Interviewer: What is the target?

Designer: It is the coenzyme Q-binding protein COQ10 START domain-containing protein from an unclassified Bdellovibrionales bacterium, possibly just one domain of it. The site is a largely hydrophobic surface formed by strands, loops and a helical stretch. All structures and binding changes here are computed predictions, not measurements.

Interviewer: The target sequence is MPKVERTEIFDVDIDSFYKVITDYEAYPSFVDGVSEIVVVKKTKTKAEVEFIINLIKKFSYSLDIKQKEGTGISWTLIKGDIFKKNTGGWILKDMKEKGTKVTYHLEVEFKGFAPQVVVNKLVANNLPAMMKAYYKKAKALKKVNDV

The starting minibinder, our initial reference, is ENSQYKEIATILRLQDILDKANLPEDEARAIMEQFAEEIAGEDLTNEEIIERLREHLRDQLGIDVQ

Structure prediction before any mutation:
Amino acid sequence: MPKVERTEIFDVDIDSFYKVITDYEAYPSFVDGVSEIVVVKKTKTKAEVEFIINLIKKFSYSLDIKQKEGTGISWTLIKGDIFKKNTGGWILKDMKEKGTKVTYHLEVEFKGFAPQVVVNKLVANNLPAMMKAYYKKAKALKKVNDV
Amino acid sequence: ENSQYKEIATILRLQDILDKANLPEDEARAIMEQFAEEIAGEDLTNEEIIERLREHLRDQLGIDVQ
């Protein structure tokens, strides 16, 4: 099964990273292209979130998200304008003084015609910058709390 | 540039280019599959991938898409 993944060890505590990836309503402030978030449902272990994206054109999709504190999140697609499949997650492991080992994985298929080889290549190209954005947000959260 | 949505935007551009070429669906599919094989082993940026599709259409079919 062709999915894309990347692992980094980031110098930030696991709780700060988990807080950033589960604070969906903050995404428009730091995730480029996200114009609005609608949280339909959120509990400690589950969320249903609609992502409204405004880049080349405006589209939206909704994810069913499972959350496990100290471990990460995973999701599947409920519905969307452009996706046939959107399955992925963040996997977090506490590395103590070394920081947090963060793995992002994603498998997407588009409703329109797009060869999976091209899709996977483009997604993989963007993972370093995307993951760094979440790291920077998590790091900034820790600086505020320490002051 | 820090967004997972850059790749989505690129894919949407590729689909738009192919739509503007106004090809029969089976021909458009064959062209995209050939294109995907051509670039699979190359280390290209998103913009280079977009331009390579335009060149492919121009060189192979005489179709000039913005």

How do they meet?

Designer: The binder's first helix lays Tyr5, Ile8, Ile11 and Leu12 against target side chains including Ile53, Phe59 and Phe110. Its N-terminus hydrogen-bonds to the target's Asp32, and its second helix covers the target's Phe113 and Pro115.

Interviewer: What does E38D do?

Designer: Predicted binding is about the same, so the reference stays. Neither acid at this second-helix position keeps a contact with the target.

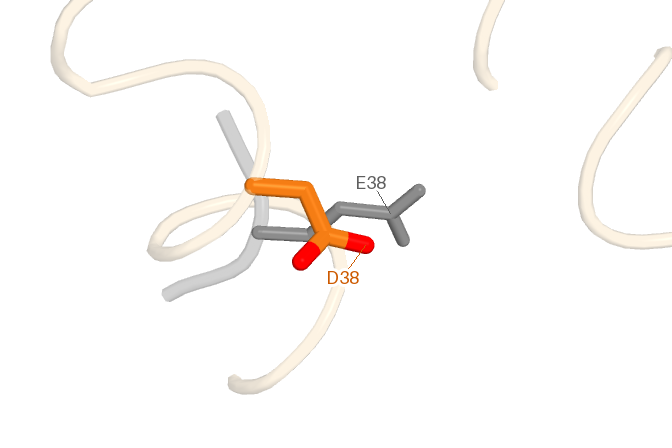
E38D, with no target residue near enough to draw; close-ups show old side chains in gray, new ones in orange and target residues in blue. Here and below, any dashes link polar atoms that lie close in one sampled model; only those that persist from model to model count as bonds in the text.

Interviewer: And K6E with Q15F, in the first helix?

Designer: This mutant is predicted to bind better and becomes the reference. Gln15 hydrogen-bonded to the backbone of the target's Gly112 and Phe113, whereas Phe15 rests against those residues, Phe110 and Ala114. Position 6 only grazes the target either way. Burying a ring in that nonpolar loop plausibly helps, though the mutations aren't tested separately.

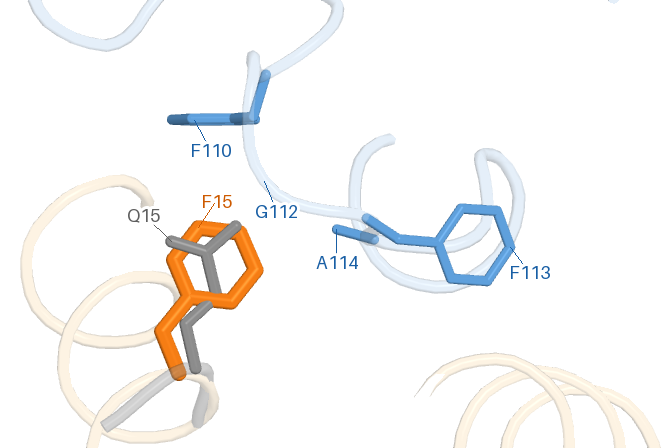
Q15F beside the target's Phe110, Gly112, Phe113 and Ala114.

Interviewer: What about L12V, R29L and N46I?

Designer: Binding is predicted to be far worse, and no reliable pose emerges. Each helix had a contact at stake: Leu12 with the target's Ile56 and Lys57, Arg29 with its Phe113, and Asn46 with its Leu122 and, by hydrogen bond, Asn125. Without a pose, I can't say which matters most.

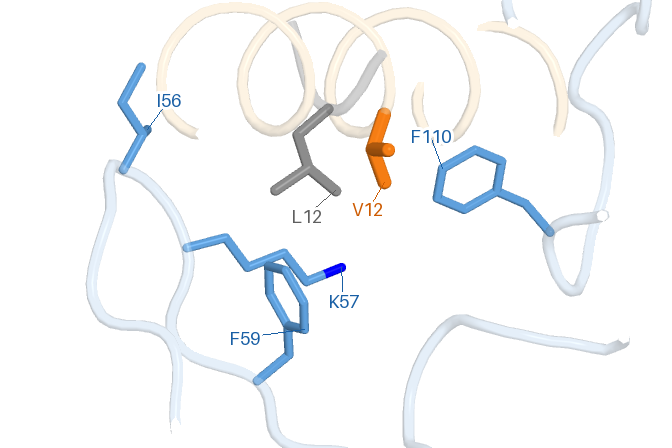
L12V with the target's Ile56, Lys57, Phe59 and Phe110.

Interviewer: How do E6D, L12A and I39L fare?

Designer: They are predicted to bind worse together. Ala12 no longer reaches the target's Ile56 and Lys57. In the second helix, Ile39 leaned on the target's Lys121, which Leu39 only brushes, while position 6 stays marginal. Lost packing at 12 or 39 is the likely cost.

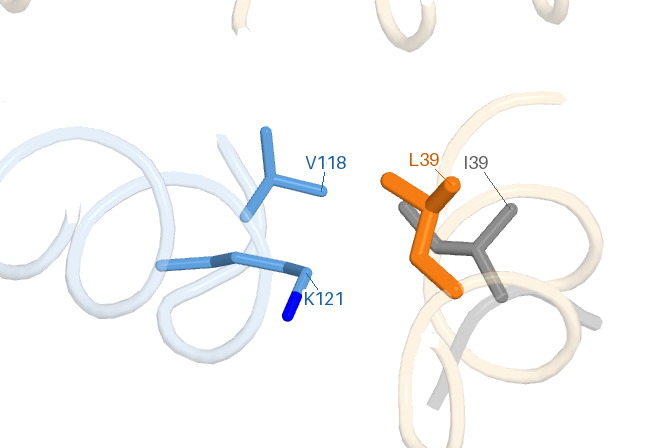
I39L near the target's Val118 and Lys121.

Interviewer: Suppose we combine Q4I, I11V and D59E.

Designer: That mutant is predicted to bind far worse. In the first helix, Gln4 met the target's Val31, Asp32, Asn126 and Met130, while Ile4 meets Leu106 and Val123. Val11 loses the target's Leu122, and position 59, in the third helix, stays off the interface. The binder also loses packing against the target's Leu55 and Ile56, but no single culprit stands out.

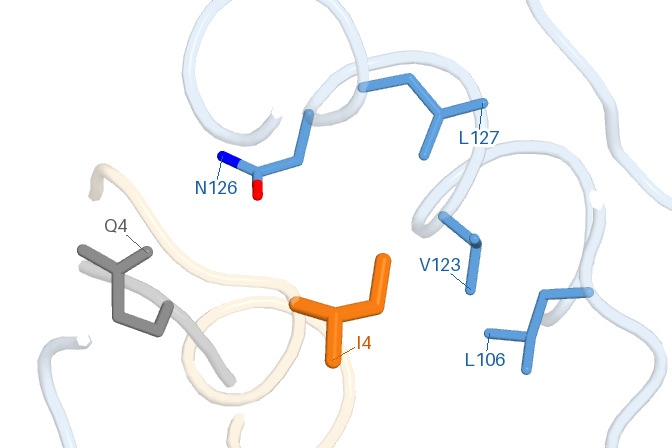
Q4I, with the old binder laid onto the new pose, among the target's Leu106, Val123, Asn126 and Leu127.

Interviewer: And Q4I with E1S and E7A?

Designer: This combination is predicted to bind better, giving a new reference. Ile4 again sits against the target's Leu106 and Val123, so it can't be harmful in every setting. Ala7 gives up the glutamate's hydrogen bond to the target's Asn126 but still touches Leu122 and Val123. At the binder's tip, Ser1 makes only faint contact, and Ser3 regains hydrogen bonds to the target's Asp32 and Asn126. Nonpolar residues at 4 and 7 may suit this greasy patch.

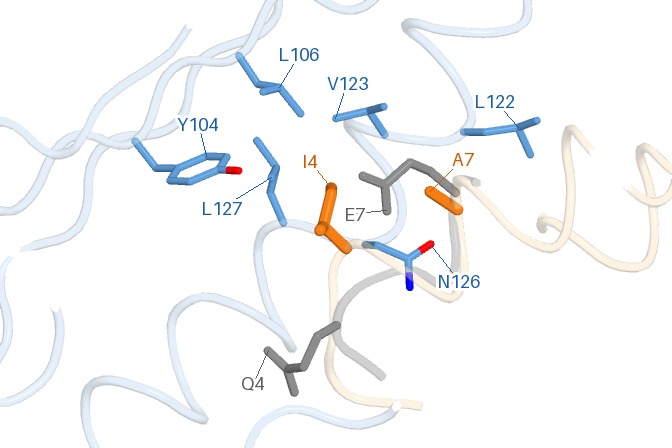
Q4I and E7A, with the old binder laid onto the new pose, near the target's Leu106, Leu122, Val123 and Asn126.

Interviewer: What does I11V do alone?

Designer: It is predicted to bind better and is carried forward. Ile11 touched the target's Phe110, Val119 and Leu122, and Val11 keeps only Phe110. The contacts don't explain the gain. Since valine also appeared in a much poorer mutant, its effect may depend on its neighbors.

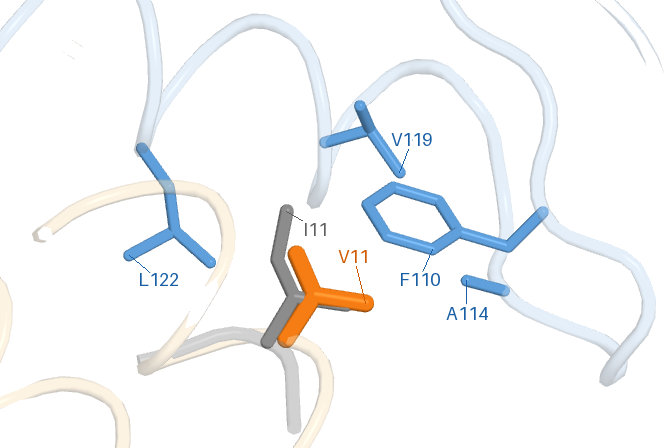
I11V with the target's Phe110, Ala114, Val119 and Leu122.

Interviewer: And L61H, in the third helix?

Designer: The prediction hardly moves, so we keep leucine. Neither side chain engages the target. A salt bridge appears between the binder's Asp16 and the target's Lys57, without evident benefit.

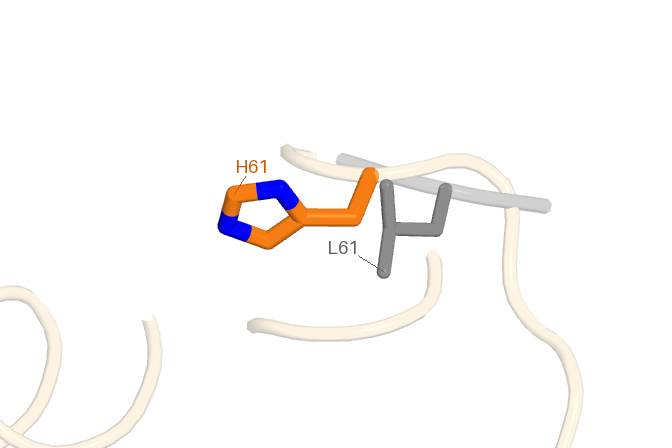
L61H, with no target residue close enough to draw.

Interviewer: What happens with I39T and L44M?

Designer: The pair is predicted to bind worse. Ile39 had packing and a backbone hydrogen bond with the target's Lys121. The smaller, polar threonine scarcely reaches it, and the binder's Ala40 loses its backbone bond there too. Loop position 44 keeps its backbone bond to the target's Asn125, so I suspect position 39.

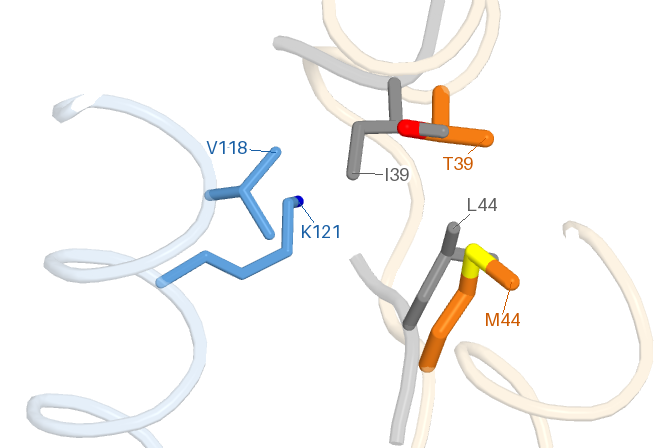
L44M and I39T, with the target's Val118 and Lys121.

Interviewer: How about L14M, E33M and D64T?

Designer: Better binding is predicted, and this becomes the reference. In the first helix, Met14 settles against the target's Val118, which leucine only skimmed. In the second, Met33 covers the target's Pro115 as well as the Phe113 that glutamate touched. Position 64, in the tail, stays clear. Flexible, nonpolar methionines probably suit these hydrophobic edges, though the credit can't be divided.

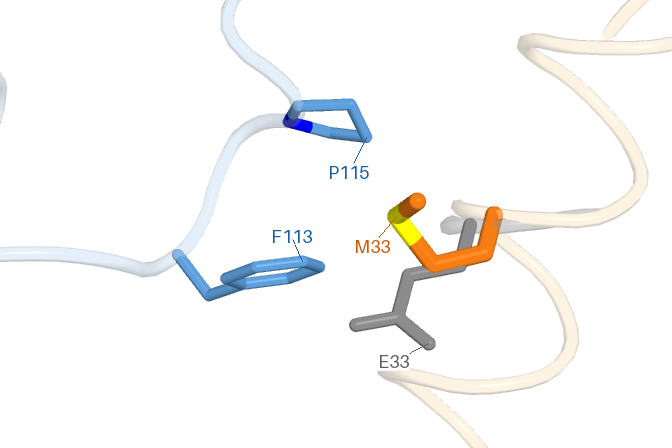
E33M against the target's Phe113 and Pro115.

Interviewer: And T10S, K20R and Q34S?

Designer: Predicted binding is essentially unchanged, and the reference stands. In the first helix, Ser10 touches the target's Leu122 as threonine did. Helical positions 20 and 34 have no lasting contact before or after.

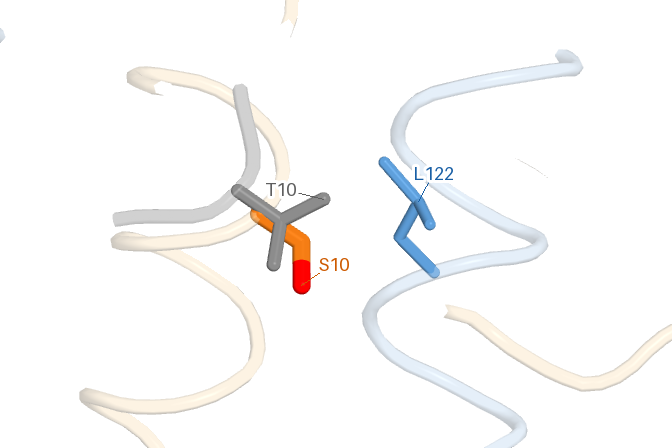
T10S beside the target's Leu122.

Interviewer: What do V11W, F15Y and R29I give?

Designer: A mutant predicted to bind worse. Trp11 reaches beyond the target's Phe110 to Ala114, Pro115 and Val118, but Tyr15 loses the phenylalanine's hold on that same loop. Ile29 still meets the target's Phe113. The bulky tryptophan may crowd out position 15, or the tyrosine's hydroxyl may fit poorly.

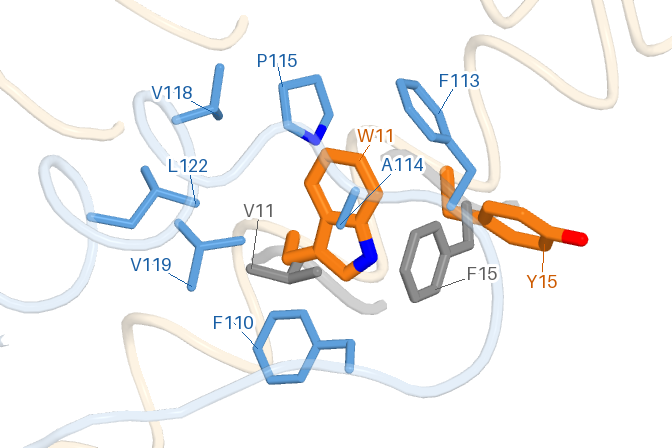
V11W and F15Y near the target's Phe110, Phe113, Ala114, Pro115 and Val118.

Interviewer: What about I39Q?

Designer: Far worse binding is predicted. In this reference Ile39 only grazes the target's Val118 and Lys121, and glutamine has no stable contact. So small a loss hardly explains the drop. Isoleucine may help hold the binder's helices in place, which would fit the poorer mutants carrying leucine or threonine here.

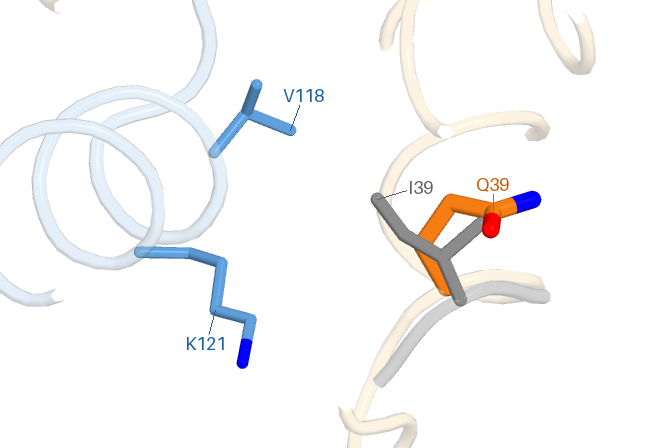
I39Q near the target's Val118 and Lys121.

Interviewer: And Y5I?

Designer: It is predicted to bind about as well, and isn't adopted. Tyr5 lay among the target's Val31, Val34, Ile53 and Phe59, hydrogen-bonding to Tyr61. Ile5 meets the target's Gly33, Ile53 and Leu55, while the binder's Ile4 gains packing, perhaps in compensation. That hydrogen bond seems dispensable.

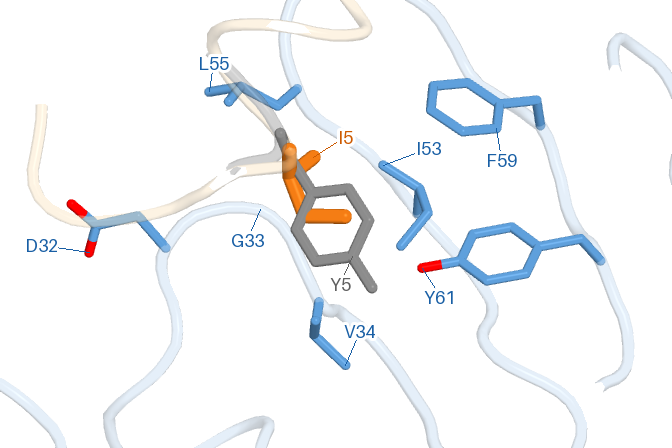
Y5I among the target's Gly33, Val34, Ile53, Leu55, Phe59 and Tyr61.

Interviewer: How does S3K with A36Y fare?

Designer: It is predicted to bind far worse. Ser3, just before the first helix, hydrogen-bonded to the target's Asp32 and Asn126, whereas lysine merely rests on Asn126 and Ala129. In the second helix, Ala36 fitted against the target's Pro115, while tyrosine lies on Val117, Val118 and Lys121. Either larger residue could disturb a close fit.

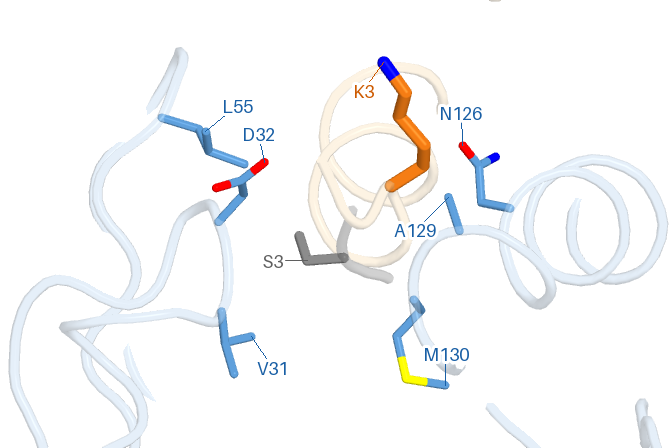
S3K near the target's Val31, Asp32, Asn126 and Ala129.

Interviewer: What about L57V?

Designer: Predicted binding stays about level, so the reference holds. This third-helix position is off the interface with either residue.

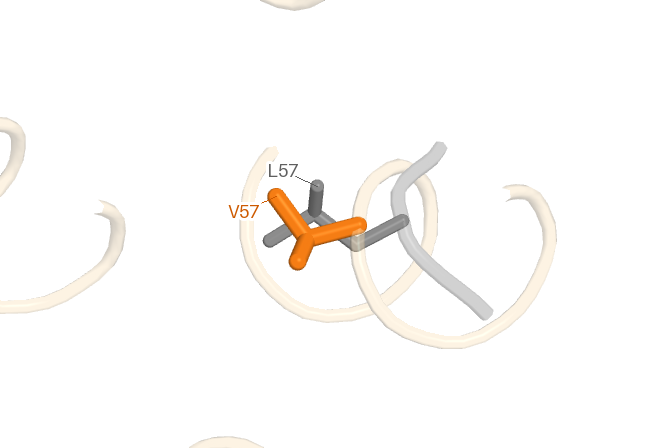
L57V, with no target residue within drawing range.

Interviewer: And N22G, D59E and L61H?

Designer: Again, no real change is predicted. Loop position 22 and third-helix positions 59 and 61 stay out of contact with the target.

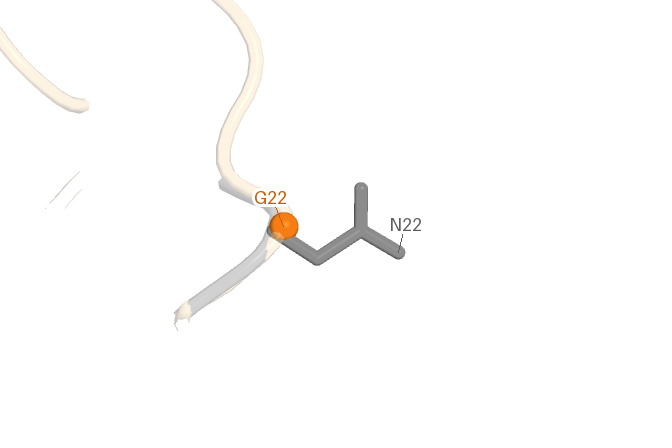
N22G, with no target residue near enough to show.

Interviewer: Which design comes out best?

Designer: The one carrying E1S, Q4I, K6E, E7A, I11V, L14M, Q15F, E33M and D64T. It is predicted to bind far better than the start, with a confidently modelled interface.

Its sequence is SNSIYEAIATVLRMFDILDKANLPEDEARAIMMQFAEEIAGEDLTNEEIIERLREHLRDQLGITVQ

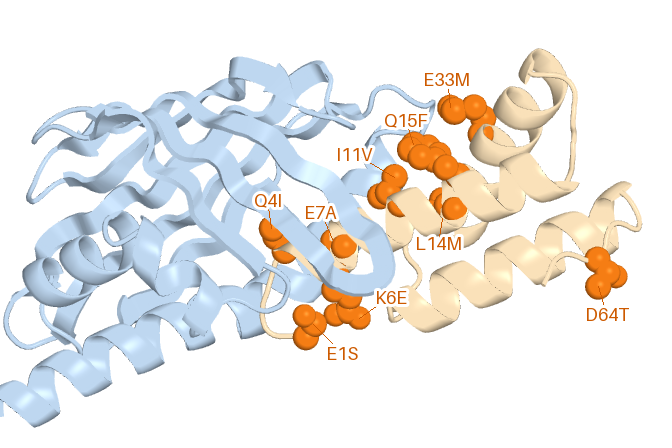
The final complex, with the target pale blue, the binder pale orange and side chains that differ from the start as orange spheres.

Interviewer: So what does this target want?

Designer: The predictions favor a nonpolar face on the binder's first helix: Ile4 and Ala7 against the target's Val123, tyrosine or isoleucine at 5, Ile8 and Leu12 against its Phe59, and a compact Val11 against its Phe110. They favor Phe15 and Met33 around the target's Phe113, and Met14 on its Val118, though these arrived alongside other mutations. The binder's Ser3 and Asn46 supply hydrogen bonds at the edges.

The clearest change to avoid is replacing the binder's Ile39, particularly with glutamine. On evidence from combined mutations, the predictions also discourage shrinking Leu12, adding bulk at 3, 11 or 36, and putting tyrosine at 15.